# Reading a minibinder interface, one side chain at a time

Our target is the ferredoxin subunit of 3-phenylpropionate/trans-cinnamate dioxygenase from Actinomycetes.

Target sequence: MADFHDAVPVDWIGPGETATVIVDGFPVAVANVDGEYFAFQNLCPHQGSVLGGRPLDEGCFIICPQHASRYDVRTGTCVRPSSSDGFNQDLMVFPTRVEDEVVQIQL

Starting minibinder: PEEVFRLFREFLRKFRELRAELRKAPKGEVEEVAKEFNIMAKKYFRELRGYSKEFPKLLQKINKEMIKAYIEMRKILLERLAQ

Here is the predicted structure of the unmutated complex.
């Protein structure tokens, strides 16, 4: 059985919102995409800008504030590379589930 | 970290008040008390997240306690509604 950690109650992240949560000592970003919850690395893989807490673009994309790389939070896929150098590494994503109205994340 | 402790103590005080209210409210009012708790708790969650970078270990401990409070309030609500 994989280890899932309690991260945040479902009611505390509204649709189109994200938040940074600390799970097992690590900051992780959680997104609410129309009632489904997705978890991904809190820092942009390019130069480490904080992604958690930023609103979703078009309901499911997160945009790095530094060089505008754009990621689909459901898959981690980089859909627009860094404007400065073309860097295009995908986000690391983590499995999620909802148990008793709490989002849980497997690291 | 003094502001983080102040916010968390304030959350705990309000949680205890609302928990006592949830336990004794008339059955027709229990859902409203639970809603009030969630509104309050989300407010403190948002405020405390601003300190995650500065105090990650402290915020991890606080987050665990806030989730415990949420789970307890939900358990009480479900017990009140079921019977």

Every structure and every shift in binding here is a computational prediction, unconfirmed by experiment.

## Around the target's Trp12, Val102 and Asp11

We take the starting binder as our working design and try M66V. Met66, on the binder's third helix, rests against the target's Trp12. Computed binding goes down, so methionine stays. The variant has no reliable pose to inspect, but a short, branched valine may struggle to reach the tryptophan.

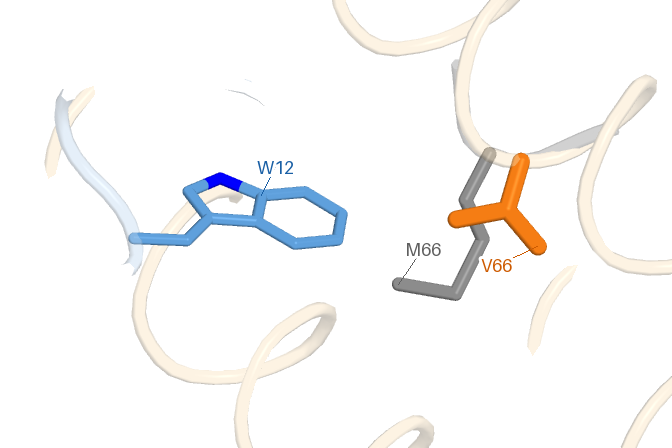
M66V beside the target's Trp12, with the old side chain in gray, the new one in orange and the target in blue. Dashes in these pictures mark polar contacts in a single prediction; a bond that most other predictions lack is treated as absent in the text.

Next comes I71Y, on the same helix, where isoleucine only grazes the target's Val102. This scores far below the working design, and we set it aside. The binder's placement becomes uncertain; perhaps a large ring does not fit here.

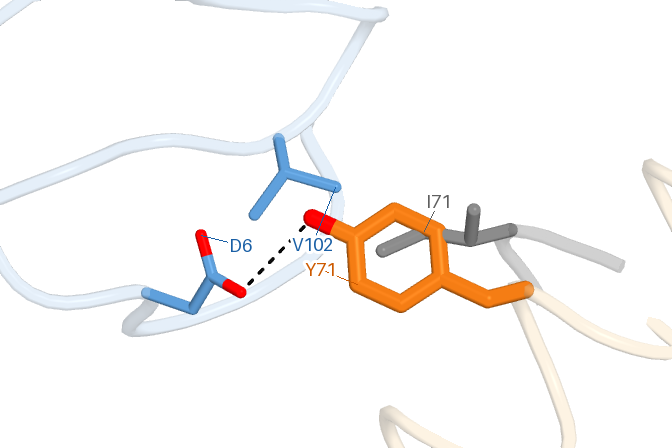
I71Y near the target's Asp6 and Val102.

Over on the second helix, N38S changes an asparagine that hydrogen-bonds to the target's Asp11. The edit is predicted to diminish binding sharply, and we keep asparagine. No trustworthy complex emerges. Serine can form hydrogen bonds too, but may be too short for this one.

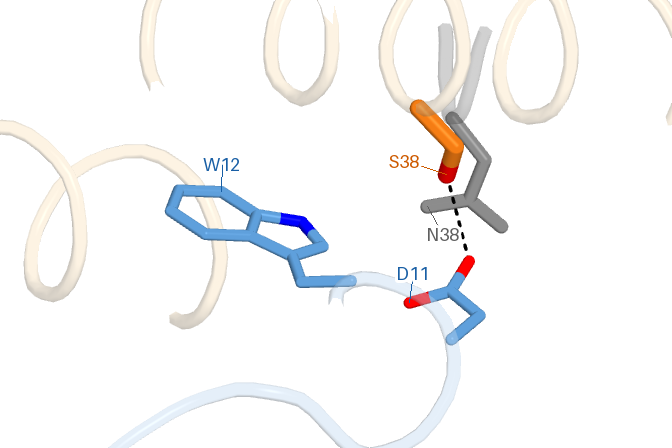
N38S with the target's Asp11 and Trp12.

## Beside the target's Ile22 and Trp12

Now consider P56Y. The binder's Pro56, at the start of the third helix, brushes the target's Ile22. Computed binding falls steeply, so proline remains. With no dependable pose, we can only suspect that tyrosine is too bulky, or that proline helps shape the turn between helices.

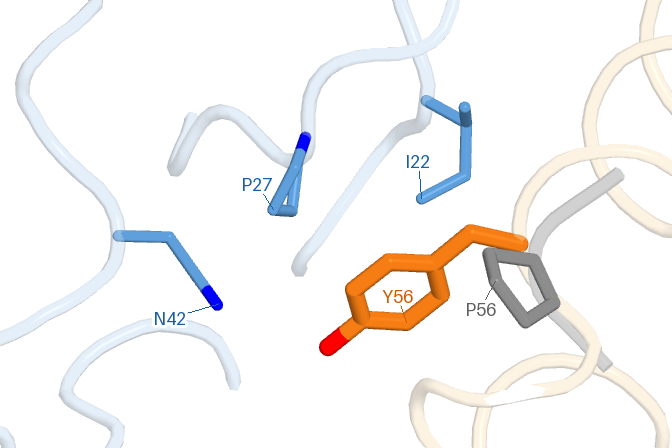
P56Y among the target's Ile22, Pro27 and Asn42.

With A41F, we put a ring on the second helix where alanine lies against the target's Trp12. This is expected to reduce affinity greatly, and we drop it. The variant cannot be placed reliably, plausibly because phenylalanine claims space that the tryptophan needs.

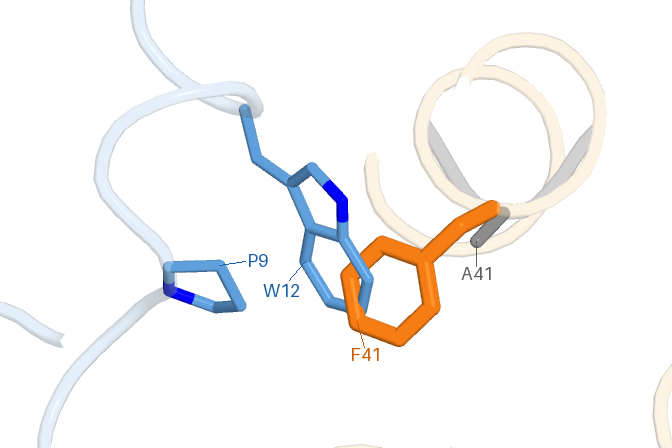
A41F overlaid on the earlier design's pose, near the target's Pro9 and Trp12.

M66N revisits the binder's methionine against the target's Trp12. It scores far below the working design, which stands. There is no convincing pose, but valine and asparagine together suggest a need for both reach and nonpolar character: valine gives up the first, and asparagine gives up both.

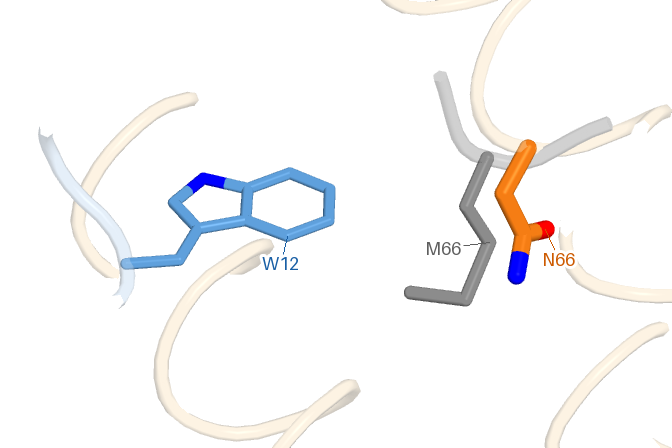
M66N overlaid on the earlier design's pose, beside the target's Trp12.

In the next step, P56D puts an acid in place of the proline that skims the target's Ile22. Computed binding goes down a long way, and proline stays again. The complex is unresolved. Since such different replacements both fare badly, proline's compact, rigid ring may be what matters.

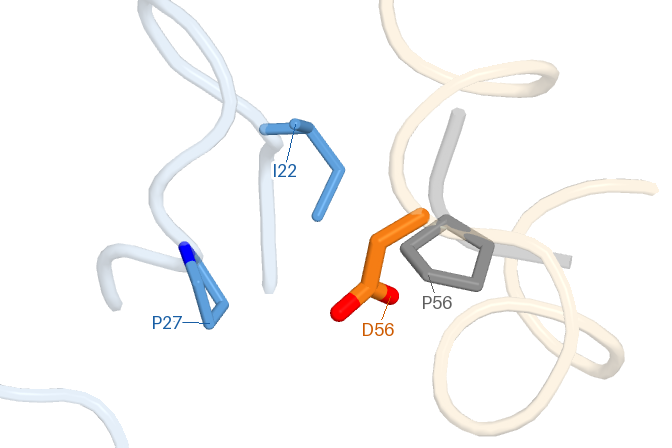
P56D near the target's Ile22 and Pro27.

## At the target's Glu17 and Asp11

What about K42W? The binder's Lys42, on the second helix, lies along the target's Trp12 and forms a salt bridge with its Glu17. The edit is predicted to diminish binding severely, so we leave it behind. We get no reliable structure, but tryptophan cannot supply that charge pair, and its bulk may add to the cost.

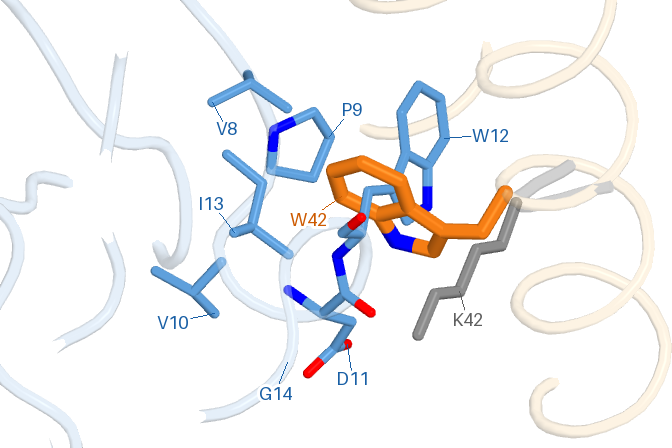
K42W overlaid on the earlier design's pose, along the target's Val8 to Gly14, including Trp12.

N38D returns to the asparagine bonded to the target's Asp11, preserving its shape while adding a charge. The variant scores far below the working design and is discarded. Its pose is uncertain, though repulsion between the aspartates is a reasonable guess. Taken with serine, this points to a neutral hydrogen-bond donor of sufficient length.

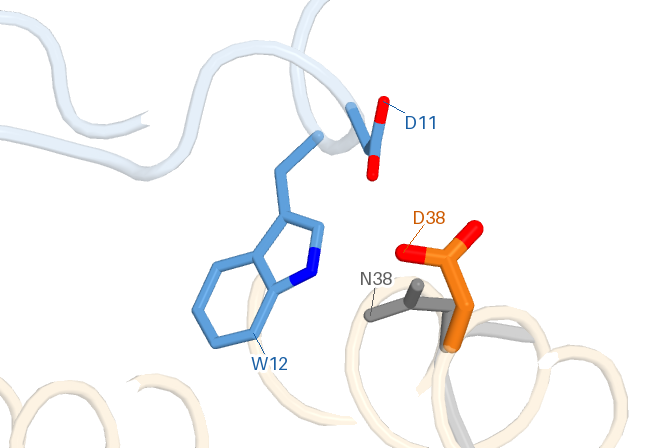
N38D overlaid on the earlier design's pose, with the target's Asp11 and Trp12.

## The end of the binder's second helix

K53E reverses the charge of a binder lysine that has no consistent contact with the target. Computed binding goes up, and this becomes our working design.

Glu53 sits against the target's Pro27 and Leu43 and hydrogen-bonds to its Asn42. Nearby, the binder's Ser52, Pro56 and Leu59 gain contacts with the target's Thr20, Pro27 and Ile22, respectively. The likely explanation is that glutamate, a good hydrogen-bond acceptor, anchors this end of the binder and lets its neighbors settle.

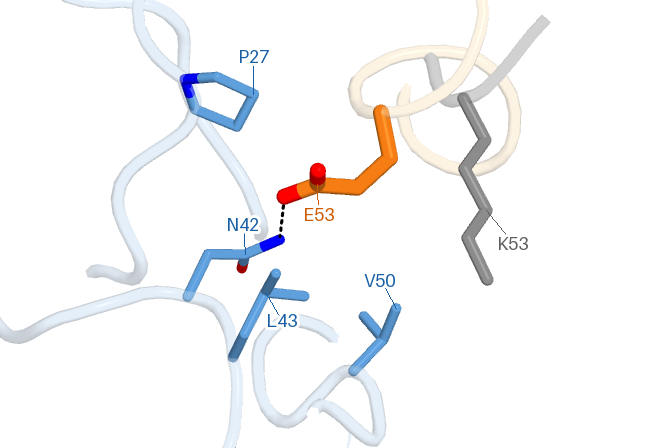
K53E among the target's Pro27, Asn42, Leu43 and Val50.

## Along the target's strand from Ala19 to Ile22

With Glu53 in place, we try N63Y on the third helix, where asparagine now makes only glancing contact with the target's Ile22. The edit is expected to reduce affinity, so we pass on it. Tyrosine does lean on Ile22, and the contacts alone do not explain the loss.

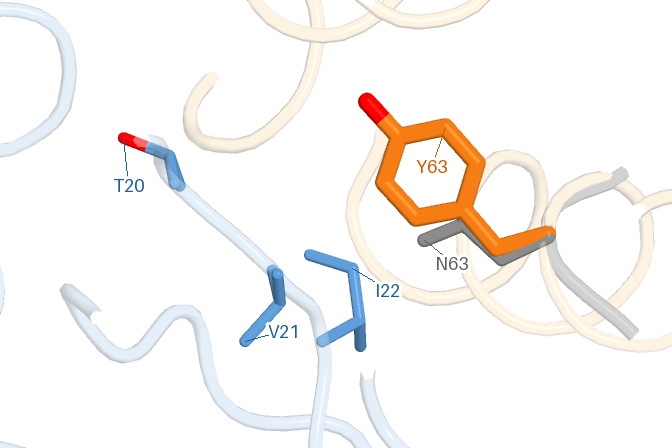
N63Y beside the target's Thr20, Val21 and Ile22.

F45V takes us to the middle of the second helix, where phenylalanine touches the target's Val8, Trp12, Ala19 and Val21. Computed binding drops, and we retain the ring.

Of those partners, valine keeps only Trp12. Some contacts appear elsewhere, including the binder's Phe37 against that tryptophan, but its Glu53 loses the target's Pro27 and Asn42. Underfilling this hydrophobic patch seems to change how the whole binder sits.

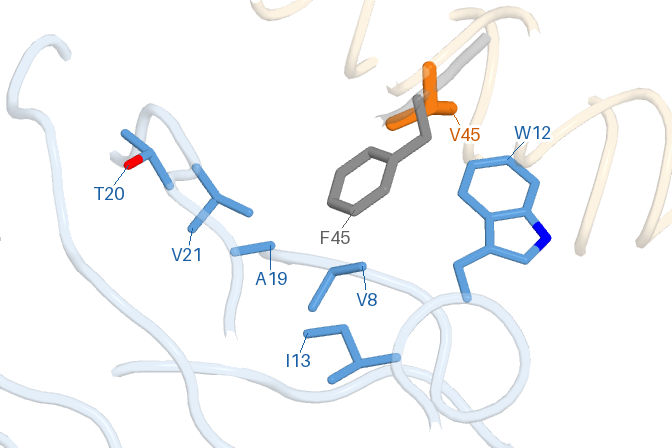
F45V with target residues including Val8, Trp12, Ala19 and Val21.

One turn along, R49K replaces an arginine that lightly skirts the target's strand from Ala19 to Ile22. It scores far below the working design, and we do not adopt it. No credible pose is available to say why. Preserving the positive charge is evidently not enough.

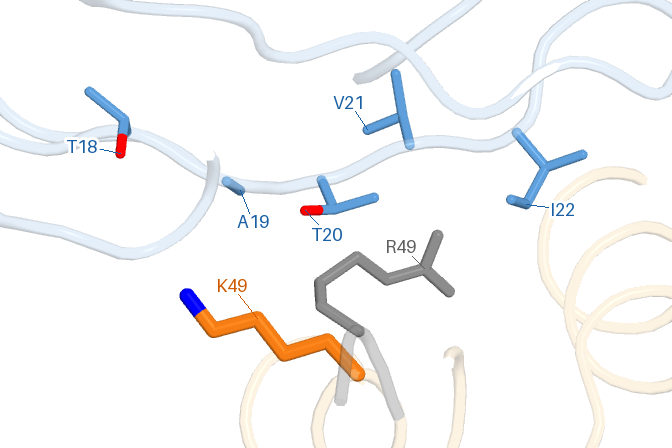
R49K along the target's Thr18 to Ile22.

On the third helix, Q60M alters a glutamine that contacts the target's Ile22 and Asp24 and hydrogen-bonds to the backbone of its Gly25. This is predicted to diminish binding, so glutamine stays.

Methionine touches the same residues, but has no amide to make that bond, which probably contributes to the loss. The binder's Ile67 also slips off the target's Pro9.

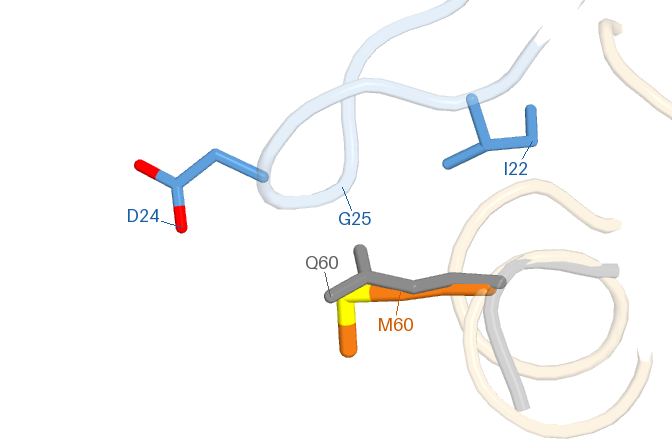
Q60M near the target's Ile22, Asp24 and Gly25.

Now take R49M, again at the arginine loosely facing the target's Ala19 to Ile22. Computed binding rises sharply, and Met49 joins Glu53 in the working design.

Methionine settles onto the target's Thr20. The binder's Phe37, Asn38 and Ser52 gain packing against the target's Trp12, Asp11 and Pro27, respectively, while a few contacts lapse, including the one from its Phe45 to the target's Ala19. Comparing arginine, lysine and methionine, we can infer that this largely nonpolar stretch prefers a flexible chain with no charge to bury.

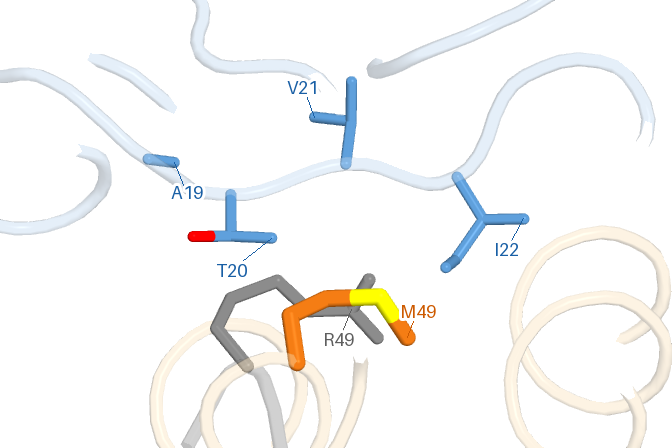
R49M facing the target's Ala19, Thr20, Val21 and Ile22.

## By the target's Ala7 and Trp12

N63Q adds a carbon to the binder's Asn63, which in the current working design hydrogen-bonds to the backbone of the target's Ala7. The edit is expected to enhance affinity, and we carry it forward.

Gln63 hydrogen-bonds to the target's backbone at Asp6, Ala7 and Ile22, and nestles against Ala7 and Ile22. The binder's Met49 now also reaches the target's Val21 and Ile22, although its Gln60 gives up packing against the target's Asp24 and Gly25. The longer amide apparently bridges the strands in a way that neither short asparagine nor bulky tyrosine can.

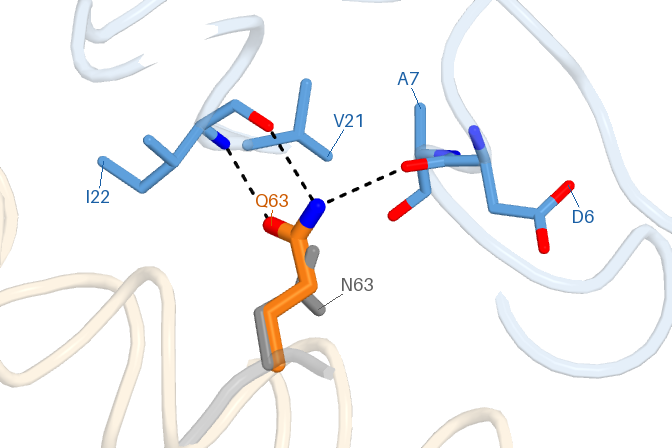
N63Q among the target's Asp6, Ala7, Val21 and Ile22.

A41G removes the binder's methyl group that rests on the target's Trp12. Computed binding is essentially unchanged, so the working design keeps alanine.

Glycine hardly meets the tryptophan, while the binder's Phe11 gains contact with it and its Met49 loses the target's Thr20. Recall phenylalanine at position 41: leaving room seems to matter more than the methyl contact itself.

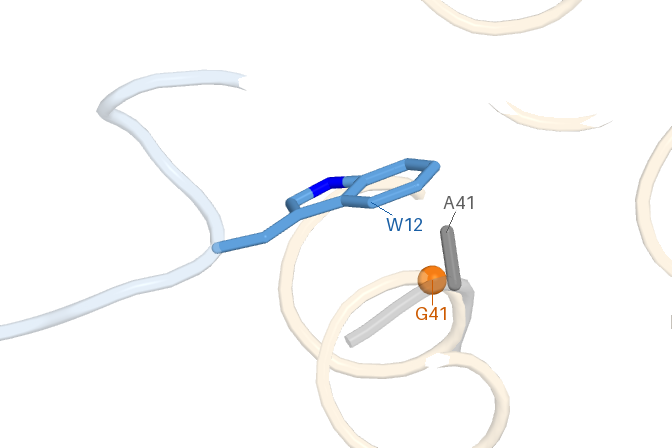
A41G beside the target's Trp12.

## The whole interface

The best design in this series carries K53E, R49M and N63Q. It scores far above the start, and its interface is predicted with confidence.

Final sequence: PEEVFRLFREFLRKFRELRAELRKAPKGEVEEVAKEFNIMAKKYFRELMGYSEEFPKLLQKIQKEMIKAYIEMRKILLERLAQ

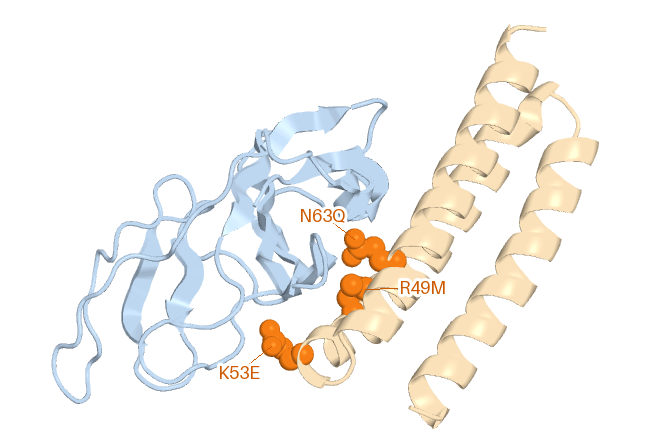
The final complex, with the target in pale blue, the binder in pale orange and the side chains that differ from the start as orange spheres.

So what does this target want? Around its Trp12, the predictions favor a snug enclosure from the binder: an aromatic ring at position 45, a long nonpolar chain at 66 and a small residue at 41. At the rim, they favor a neutral Asn38 beside the target's Asp11 and a positive Lys42 opposite its Glu17. The binder's Phe37, Ile67 and Tyr70 also line this region, though no step tests them.

Toward the target's Ile22 and the nearby loops, the predictions favor a flexible, nonpolar methionine at binder position 49, glutamines at 60 and 63 to bond with the target's backbone, and glutamate at 53 to meet its Asn42. They also favor keeping the binder's Pro56.

On the binder, they argue against large rings at 41, 42, 56, 63 and 71, acids at 38 and 56, and positive charge at 49. They also discourage shortening the side chains at 38, 45 and 66, or trading the hydrogen bond at 60 for nonpolar contact alone.